Antibody variants against D-dopachrome decarboxylase

A helical lysine of D-dopachrome decarboxylase from sea stars (Asteroidea) meets both chains of the antibody Fv considered here. The site around it is mostly helical, mixing hydrophobic and charged side chains.

Target sequence: MPFCELNTSVPKAKVDESFVKEFSQLVANIVDGPEKGVTIQVNPDQIIIRAGSMEPSAIAEIHGYNPDYFTDVMREKWVVSLTSFLSEKLGITDHGRIIVSFHHKAPTHVGIFGKLVSQMKPK

Starting design: VH: EVQLVQSGAEVKKPGSSVKVSCKASGGTFSKYAISWVRQAPGQGLEWMGVILIFSGLTDYAQKFQGRVTITADESTSTAYMELSSLRSEDTAVYYCARDRDEVYTFGLAYWGQGTLVTVSS VL: NFMLTQPHSVSESPGKTVTISCTRSSGYFVSFFLQWYQQRPGSAPTTVIYRANERPSGVPDRFSGSIDSSSNSASLTISGLKTEDEADYYCQSVNIKHFNLVFGGGTKLTVL

Folding the sequences together gives this model.
Amino acid sequence: MPFCELNTSVPKAKVDESFVKEFSQLVANIVDGPEKGVTIQVNPDQIIIRAGSMEPSAIAEIHGYNPDYFTDVMREKWVVSLTSFLSEKLGITDHGRIIVSFHHKAPTHVGIFGKLVSQMKPK
Amino acid sequence: EVQLVQSGAEVKKPGSSVKVSCKASGGTFSKYAISWVRQAPGQGLEWMGVILIFSGLTDYAQKFQGRVTITADESTSTAYMELSSLRSEDTAVYYCARDRDEVYTFGLAYWGQGTLVTVSS
Amino acid sequence: NFMLTQPHSVSESPGKTVTISCTRSSGYFVSFFLQWYQQRPGSAPTTVIYRANERPSGVPDRFSGSIDSSSNSASLTISGLKTEDEADYYCQSVNIKHFNLVFGGGTKLTVL
């Protein structure tokens, strides 16, 4: 169940409801899973400096517990797909200003439905 | 500007292998994903596999897994597709195609001219 | 593991408008990974629409694309039809997890 947090210096007007819905559908496509298991949080208008520059930047943090989403192959697929999408949608043409980081968590460290994931039946 | 030039037509016997080359010019070869797509006579487009040049990561359509190998040589800006254990149904035009310079969309922005491979007994 | 279904053929007169559909069997279209290709006889395909509704340089603005999420379908629309538009048209999407590019079966456009 992936949770994606996007922090960007790009103005809120560029991250409207349409953008967020498309981002959610993109993530579902990347993991080949149902969109109902995807959570997207977008923080526009952030103060970000990268390489001494205040030019538009984005930092995407990918969280989850499913190990199949965080293999070496899958991380490359995430990076390629997200970099392309964010570059186009946010107008960030320098790919060096788009950072994607991965935060794979143990099922003992994620809770949903009032339970730890480690306490739930495998899906 | 951006060009993909493929090797010439080939006639092969069943059970043999073919290796088609795809030389890229224009742009930065290492930025691209190079896909191979085939088209049998009178048929639609069929994706065979891809190489991400930067990492060398490959993936293949399940139908061709075990028979296809896609490689690249950055020093010559050339990608290769090798298909083994050829059958008559492998008779097709084989295309290489690549993604956009600035964006990795897994879309095919530029296409080679195609290479006819004929498999006949 | 999804399929893209297109009509086998469509026809229309010069100057008119045609719409070619592309229906995805499971999952949802992602605009970012939806392309349309034109292929004339004896030639390699060329891109006429990428990212669902964007035109490459040199493609006339009478070519447009859209997605209808309620029917899980995509459309290529060609207005002001010209005889040079007679070609085969393919939609394409992606299953990123399996690195699969998936093509529709193709639609033959005849301009009468």
């Amino acid at each position: 169940m992936p949770f994606c947090e996007l922090n960007t210096s790009v103005p809120k007007a560029k991250v409207d409801e349409s953008f967020v819905k498309e981002f959610s559908q993109l993530v579902a496509n990347i993991v080949d899973g149902p969109e109902k298991g995807v959570t997207i949080q977008v923080n526009p208008d952030q103060i970000i400096i990268r390489a001494g520059s205040m030019e538009p930047s984005a930092i995407a943090e990918i969280h989850g517990y499913n190990p199949d989403y965080f293999t070496d192959v899958m991380r490359e697929k995430w990076v390629v797909s997200l970099t392309s999408f964010l570059s186009e949608k946010l107008g960030i043409t320098d790919h060096g200003r788009i950072i994607v980081s991965f935060h794979h968590k143990a099922p003992t460290h994620v809770g949903i439905f009032g339970k730890l994931v480690s306490q739930m039946k495998p899906k | 500007e951006v060009q993909l030039v493929q090797s010439g037509a080939e006639v092969k016997k069943p059970g043999s292998s073919v290796k088609v080359s795809c030389k890229a010019s224009g742009g930065t070869f290492s930025k691209y994903a190079i896909s191979w797509v085939r088209q049998a006579p009178g048929q639609g487009l069929e994706w065979m596999g891809v190489i991400l040049i930067f990492s060398g990561l490959t993936d293949y359509a399940q139908k061709f897994q075990g028979r296809v190998t896609i490689t690249a040589d950055e020093s010559t800006s050339t990608a290769y597709m090798e298909l083994s254990s050829l059958r008559s149904e492998d008779t097709a035009v084989y295309y290489c195609a690549r993604d956009r310079d600035e964006v990795y969309t897994f879309g095919l922005a530029y296409w080679g001219q195609g290479t006819l491979v004929t498999v006949s007994s | 593991n999804f399929m893209l279904t297109q009509p086998h053929s469509v026809s229309e007169s010069p100057g008119k408008t045609v719409t070619i559909s592309c229906t995805r069997s499971s999952g949802y279209f992602v605009s970012f990974f939806l392309q349309w290709y034109q292929q004339r006889p004896g030639s390699a395909p060329t891109t006429v629409i990428y990212r669902a509704n964007e035109r490459p340089s040199g493609v006339p603005d009478r070519f447009s694309g859209s997605i209808d999420s309620s029917s899980n379908s995509a459309s290529l629309t060609i207005s002001g039809l010209k005889t040079e538009d007679e070609a085969d048209y393919y939609c394409q999407s992606v299953n990123i997890k399996h690195f699969n590019l998936v093509f529709g079966g193709g639609t033959k456009l005849t301009v009468l």

All structures and outcomes here are computed predictions, with no experimental confirmation. Binder residues are marked VH or VL, and unmarked residues belong to the target. Numbering runs sequentially along each chain rather than following an antibody scheme. Each variant is made from, and compared with, the parent, meaning the best design so far.

At the start, that lysine, Lys77, contacts VH Asp59, VL Lys97 and VL Phe99. CDR-H3 lies against Val80 and Ser84, while CDR-L1 reaches across Leu26 and Phe85.

Variant 1. VL Phe29, in CDR-L1, only grazes Gln25. Would VL Phe29Met outcompete the parent for the target?

Result: Yes, it is predicted to, and it becomes the parent. Methionine also just brushes Gln25, but neighbouring VL Tyr28 now rests against Gln25, Ala28 and Asn29. VH Leu57 leaves Val73, and VL Ile96 loses a backbone hydrogen bond to Asn29. The benefit is probably indirect, with a flexible side chain letting the loop settle differently.

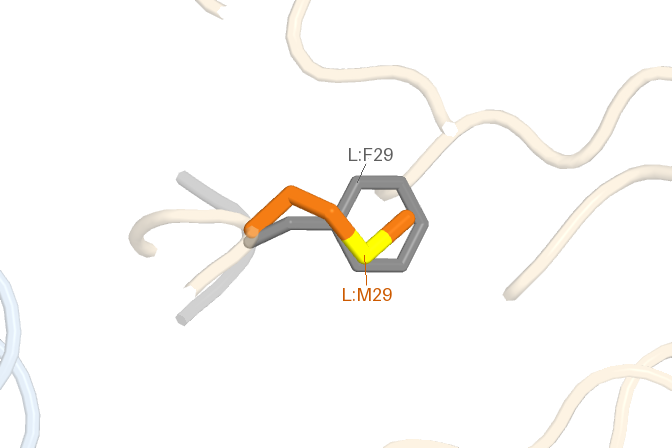
VL Phe29Met has no target residue near enough to draw; close-ups show the old side chain gray, the new one orange and target residues blue. Only one of the repeated predictions is pictured each time, with dashes for its possible hydrogen bonds; the discussion ignores those that don't recur across predictions.

Variant 2. VL Tyr28 lies against Gln25, Ala28, Asn29 and Glu35, with a backbone hydrogen bond to Asn29 and a hydrogen bond to the Glu35 backbone. Is VL Tyr28Phe a favourable change?

Result: No, it is modelled as unfavourable, and the parent stays. Phenylalanine keeps the packing and the Asn29 bond but lacks the hydroxyl to bond with Glu35, which may explain the decline. Elsewhere, VL Ile96 leaves Ser81 and VL Ser31 gains a hydrogen bond to Glu22.

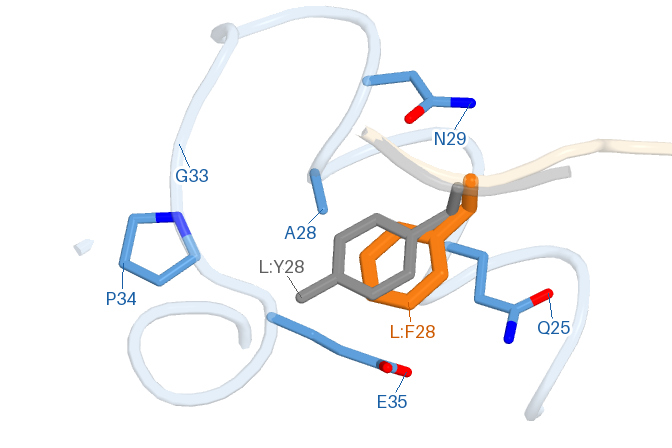
VL Tyr28Phe is shown with Gln25, Ala28, Asn29 and Glu35.

Variant 3. VL Val30 touches Glu22 and Gln25. In CDR-L3, VL His98 skims Lys77, and VL Phe99 covers Lys77 and Val80. Does VL Val30Thr + His98Tyr + Phe99Glu reduce affinity?

Result: Yes, predicted affinity falls, and none is kept. VL Thr30 retains only Gln25, VL Glu99 retains only Lys77, and VL Tyr98 grazes Asp32 and Lys77. The salt bridge from VH Asp59 to Lys77 disappears, as does VH Leu57's contact with Glu76. Lost hydrophobic packing may contribute, but no single mutation can be blamed.

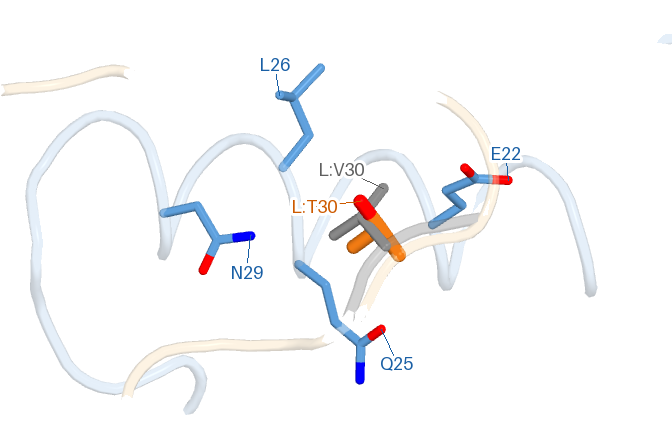
VL Val30Thr is shown with Glu22, Gln25, Leu26 and Asn29.

Variant 4. VH Tyr104, in CDR-H3, rests on Val80 and makes a backbone hydrogen bond to Ser84. What happens to binding with VH Tyr104Pro?

Result: Predicted binding increases, and the mutation is carried forward. Proline preserves both interactions, while VL Lys97 loses its backbone hydrogen bond to Lys77. The contacts do not explain the gain, though proline's constrained backbone might steady the loop.

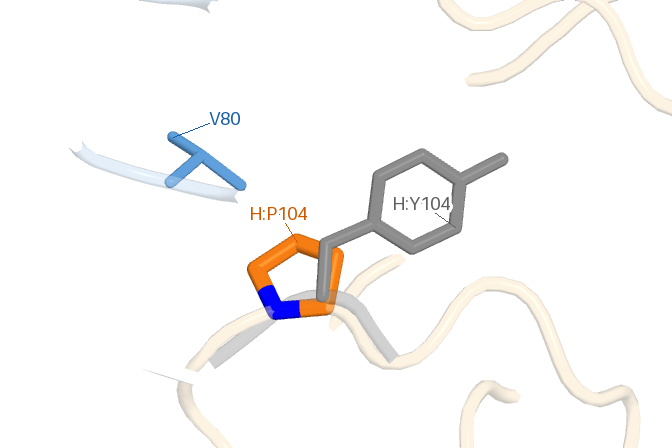
VH Tyr104Pro appears beside Val80.

Variant 5. VH Phe106, in the same loop, also leans on Val80. Does VH Phe106Val retain less affinity than the parent?

Result: Yes, far less by prediction, so phenylalanine stays. The complex cannot be modelled reliably, leaving the new contacts unknown. Valine may be too short to reach Val80 or to support the loop as the ring does.

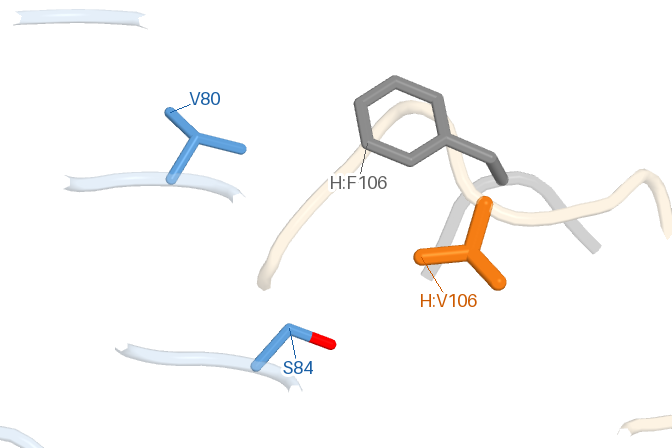
VH Phe106Val is drawn with Val80 and Ser84.

Variant 6. VL Val30 sits against Glu22 and Gln25. Does VL Val30Ile make the binder less sticky toward the target?

Result: No, it is computed to be about equally sticky, and the parent is unchanged. Isoleucine keeps both contacts and reaches Leu26, while VL Phe33 leaves Ser81. The gain and loss may offset each other.

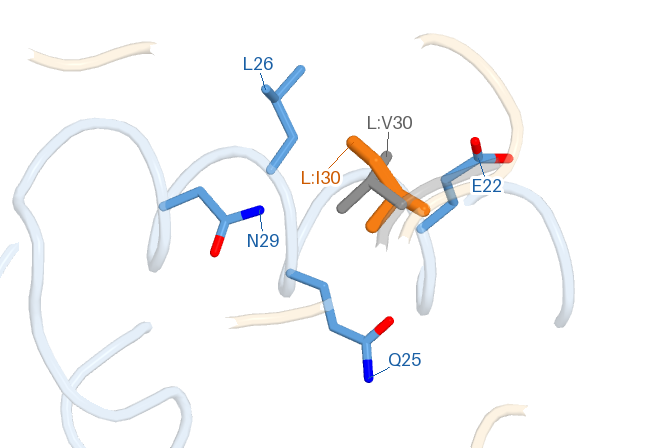
VL Val30Ile appears with Glu22, Gln25, Leu26 and Asn29.

Variant 7. VL Lys97, in CDR-L3, lies against Met74. Would VL Lys97Trp outcompete the parent?

Result: No, it is expected to lose, and lysine stays. Tryptophan touches Val31, Asp32, Tyr69 and Met74 and makes a backbone hydrogen bond to Lys77, while VL Ser31 bonds to Glu22. However, VH Pro104 loses its backbone bond to Ser84. Accommodating the bulky ring may disturb the fit elsewhere.

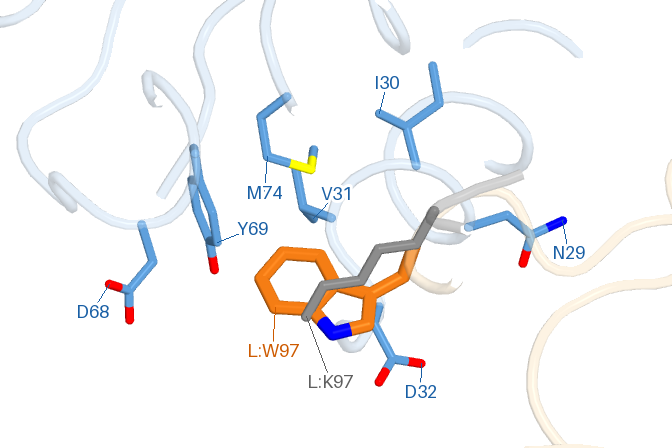
VL Lys97Trp is shown with Val31, Asp32, Tyr69 and Met74.

Variant 8. VL Ser31, in CDR-L1, has only marginal contact with Glu22. Could VL Ser31Lys be called favourable for binding?

Result: It is predicted to be roughly neutral and is not kept. The lysine brings its positive charge near Lys89. Both side chains are flexible, which may soften the repulsion.

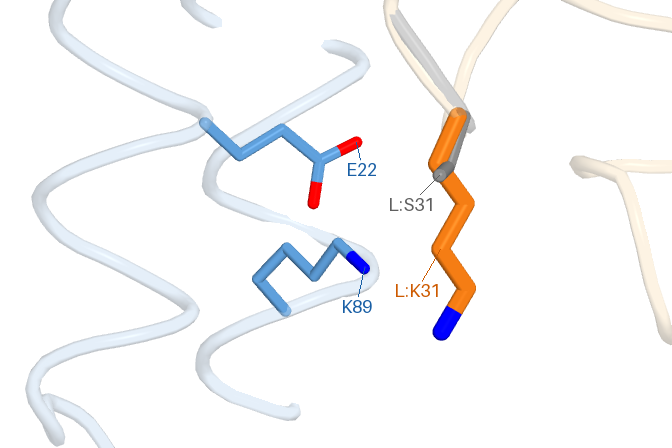
VL Ser31Lys is drawn with Glu22 and Lys89.

Variant 9. VL Phe32, also in CDR-L1, presses against Ser84, Phe85 and Glu88 and makes a backbone hydrogen bond to Glu22. Does VL Phe32Val reduce affinity?

Result: No, it raises predicted affinity and gives a new parent. Valine contacts Phe85, Glu88 and Lys89, without the Glu22 bond. VL Val30 now reaches Leu26 and Phe85, and VL Ser31 hydrogen-bonds to Glu22, although VH Val103 stops packing against Ser84. A smaller side chain seems to let its neighbours sit closer to the helices.

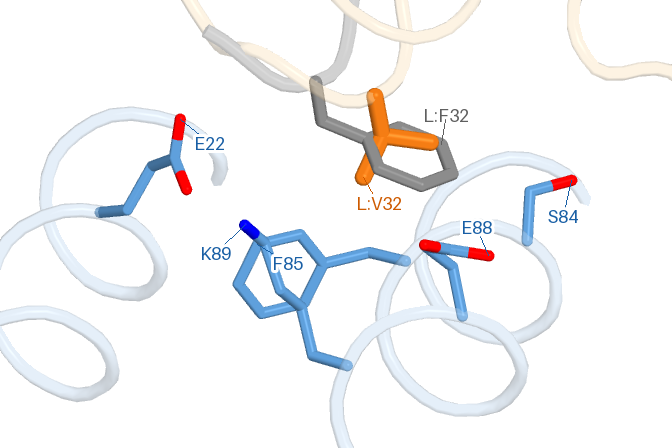
VL Phe32Val appears with Glu22, Ser84, Phe85, Glu88 and Lys89.

Variant 10. VL Val32 now nestles against Phe85, Glu88 and Lys89. What happens to binding if VL Val32Tyr is introduced?

Result: Modelled binding decreases, so valine stays. Tyrosine recovers the earlier phenylalanine's contacts and adds hydrogen bonds to Ser84, which VH Val103 touches again. Yet VL Val30 loses Leu26 and Phe85, and VL Ser31 loses a hydrogen bond to Lys89. Either aromatic ring appears to hold the neighbouring residues away from the hydrophobic patch.

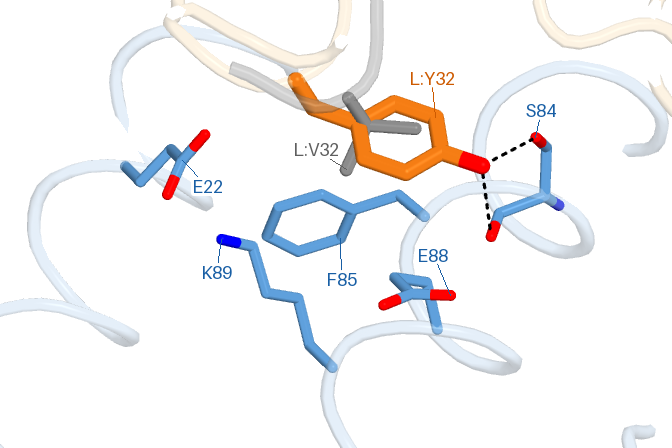
VL Val32Tyr is shown with Glu22, Ser84, Phe85, Glu88 and Lys89.

Variant 11. VL Tyr28 still spans Gln25, Ala28, Asn29 and Glu35. Does VL Tyr28Ser retain less affinity than the parent?

Result: Yes, it is predicted to retain less, and the parent stands. Serine keeps just the Gln25 contact and the backbone hydrogen bond to Asn29. As with phenylalanine, the bond to Glu35 is gone, and this loss, together with reduced packing, is a likely cause.

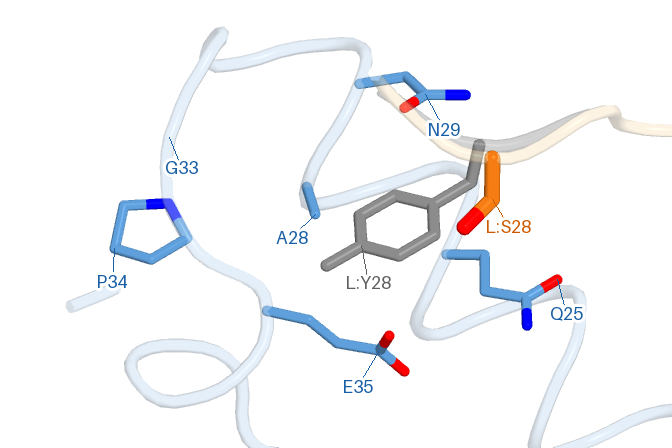
VL Tyr28Ser is drawn with Gln25, Ala28, Asn29 and Glu35.

Variant 12. VH Asp59, in CDR-H2, forms a salt bridge with Lys77. With VH Asp59Trp, does the binder become less sticky?

Result: Yes, it is modelled as less sticky, and aspartate remains. Tryptophan finds no stable target contact. VH Ser55 and VH Leu57 lose Glu76, and VH Pro104 loses its bond to Ser84, although VL Lys97 gains a salt bridge with Asp32. The original charge pair probably helps position VH.

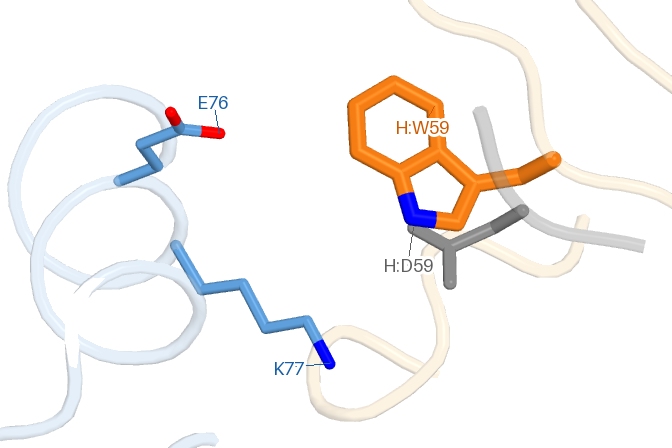
VH Asp59Trp appears with Glu76 and Lys77.

Variant 13. VL Tyr28 covers Gln25, Ala28, Asn29 and Glu35, and VL Val30 meets Glu22, Gln25, Leu26 and Phe85. VL Ile96, in CDR-L3, touches the target's Ile30 and Ser81. Would VL Tyr28Ser + Val30Ile + Ile96Leu outcompete the parent?

Result: Yes, it is expected to, and all three are carried forward. VL Ser28 again keeps only Gln25 and the Asn29 bond, while VL Ile30 and VL Leu96 retain their predecessors' partners. VH Val103 gains a backbone hydrogen bond to Ser84. The combination may improve the overall fit, but credit cannot be assigned: the serine alone fares worse, the isoleucine is neutral on an earlier parent, and the leucine is untested alone.

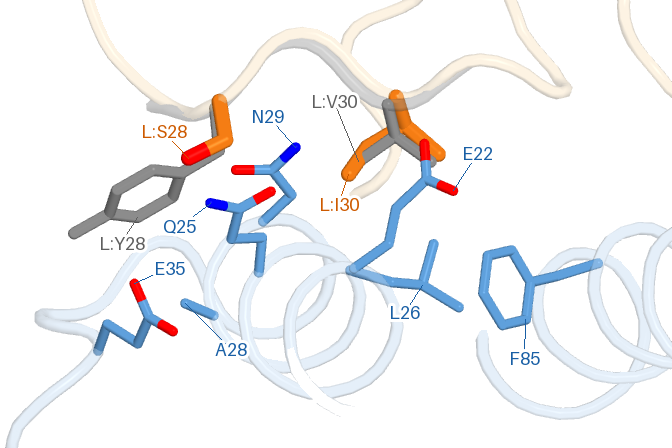
VL Tyr28Ser + Val30Ile is shown with Glu22, Gln25, Leu26, Asn29, Glu35 and Phe85.

Variant 14. VH Thr105, in CDR-H3, scarcely reaches Ser84. Is VH Thr105Gln favourable for binding?

Result: It is computed to be about neutral, and threonine stays. Glutamine likewise only skims Ser84, and VH Val103 loses its backbone bond to that residue. The side chain here probably contributes little to the interface.

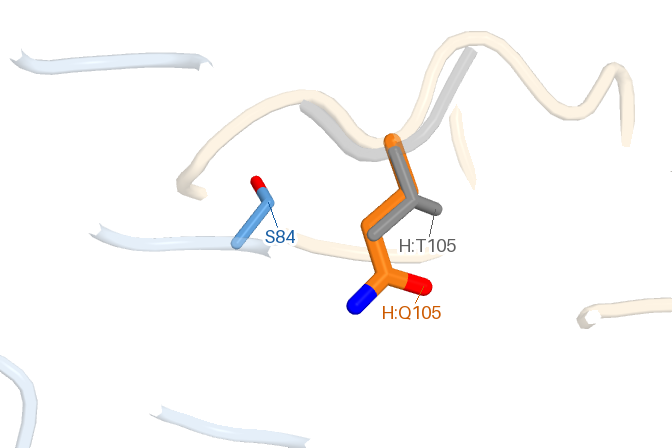
VH Thr105Gln is drawn beside Ser84.

Variant 15. VL Leu96 rests against the target's Ile30 and Ser81. Does VL Leu96Thr reduce affinity?

Result: Yes, it lowers predicted affinity and is dropped. Threonine keeps both partners and adds a hydrogen bond to the backbone of the target's Ile30. However, VL Lys97 leaves Met74 and VH Val103 loses its Ser84 bond. The new polar interaction apparently cannot make up for a smaller hydrophobic surface.

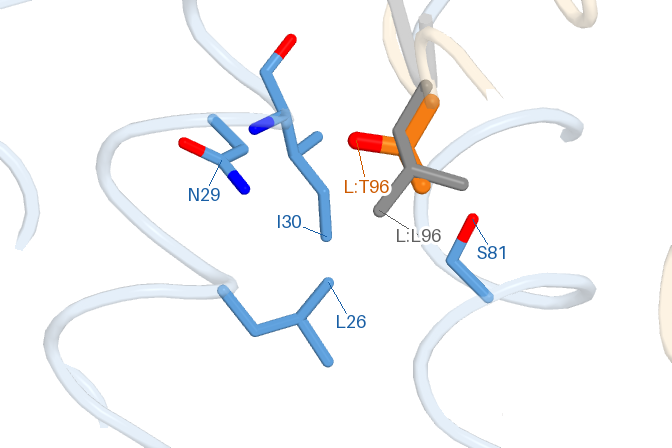
VL Leu96Thr appears with the target's Leu26, Asn29, Ile30 and Ser81.

Variant 16. With VL Leu96 still against the target's Ile30 and Ser81, what does VL Leu96Trp do to binding?

Result: Predicted binding decreases sharply, and leucine stays. Tryptophan keeps those contacts and reaches Val80, which VH Phe106 no longer touches. The VH Val103 bond to Ser84 also goes, and VL Lys97 trades Met74 for a salt bridge with Asp32. VH Leu52 gains Glu76 and VH Leu57 gains Val73, but the large ring probably crowds CDR-H3 out of position.

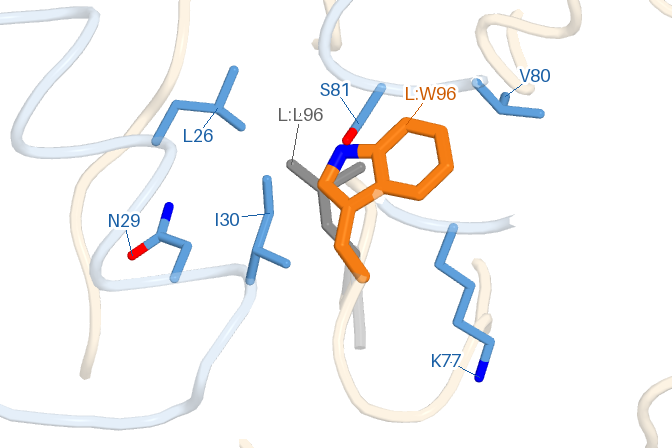
VL Leu96Trp is shown with the target's Ile30, Lys77, Val80 and Ser81.

The best design overall is variant 13, which has a confidently modelled interface and is predicted to bind far better than the start. It carries VH Tyr104Pro and VL Tyr28Ser + Phe29Met + Val30Ile + Phe32Val + Ile96Leu.

Final design: VH: EVQLVQSGAEVKKPGSSVKVSCKASGGTFSKYAISWVRQAPGQGLEWMGVILIFSGLTDYAQKFQGRVTITADESTSTAYMELSSLRSEDTAVYYCARDRDEVPTFGLAYWGQGTLVTVSS VL: NFMLTQPHSVSESPGKTVTISCTRSSGSMISVFLQWYQQRPGSAPTTVIYRANERPSGVPDRFSGSIDSSSNSASLTISGLKTEDEADYYCQSVNLKHFNLVFGGGTKLTVL

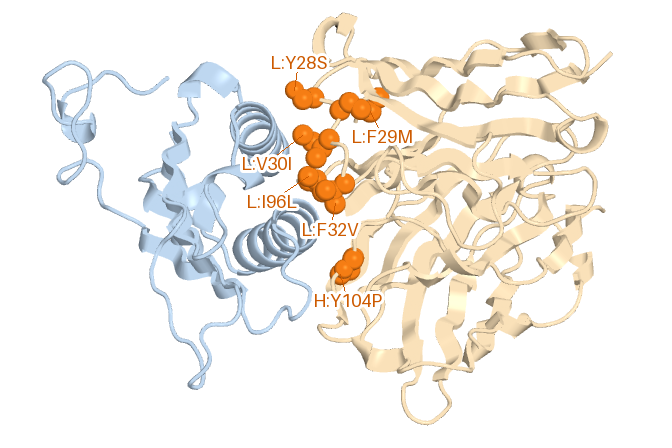
The whole final complex shows the target pale blue and the binder pale orange, with side chains that differ from the start as orange spheres.

What does this target want from a binder? The predictions favour hydrophobic cover for Val80, supplied by VH Val103, VH Pro104, VH Phe106 and VL Phe99, with backbone hydrogen bonds from CDR-H3 to Ser84. They also favour aspartate at VH 59 opposite Lys77. In the best design, VH Ser55 and VH Leu57 engage Glu76 and VL Arg51 pairs with Glu88, though no variant tests those positions.

On the light chain, the predictions favour methionine at VL 29 and a compact valine at VL 32, which seems to let valine or isoleucine at VL 30 reach Leu26 and Phe85. VL 96 suits a medium aliphatic side chain. Tyrosine beats both single replacements at VL 28, and serine comes out ahead only in combination.

The predictions argue against aromatic rings at VL 32, tryptophan at VH 59, VL 96 or VL 97, threonine at VL 96, and shrinking VH Phe106 to valine. At this site, a side chain that adds contacts of its own often ranks lower when other binder residues lose theirs.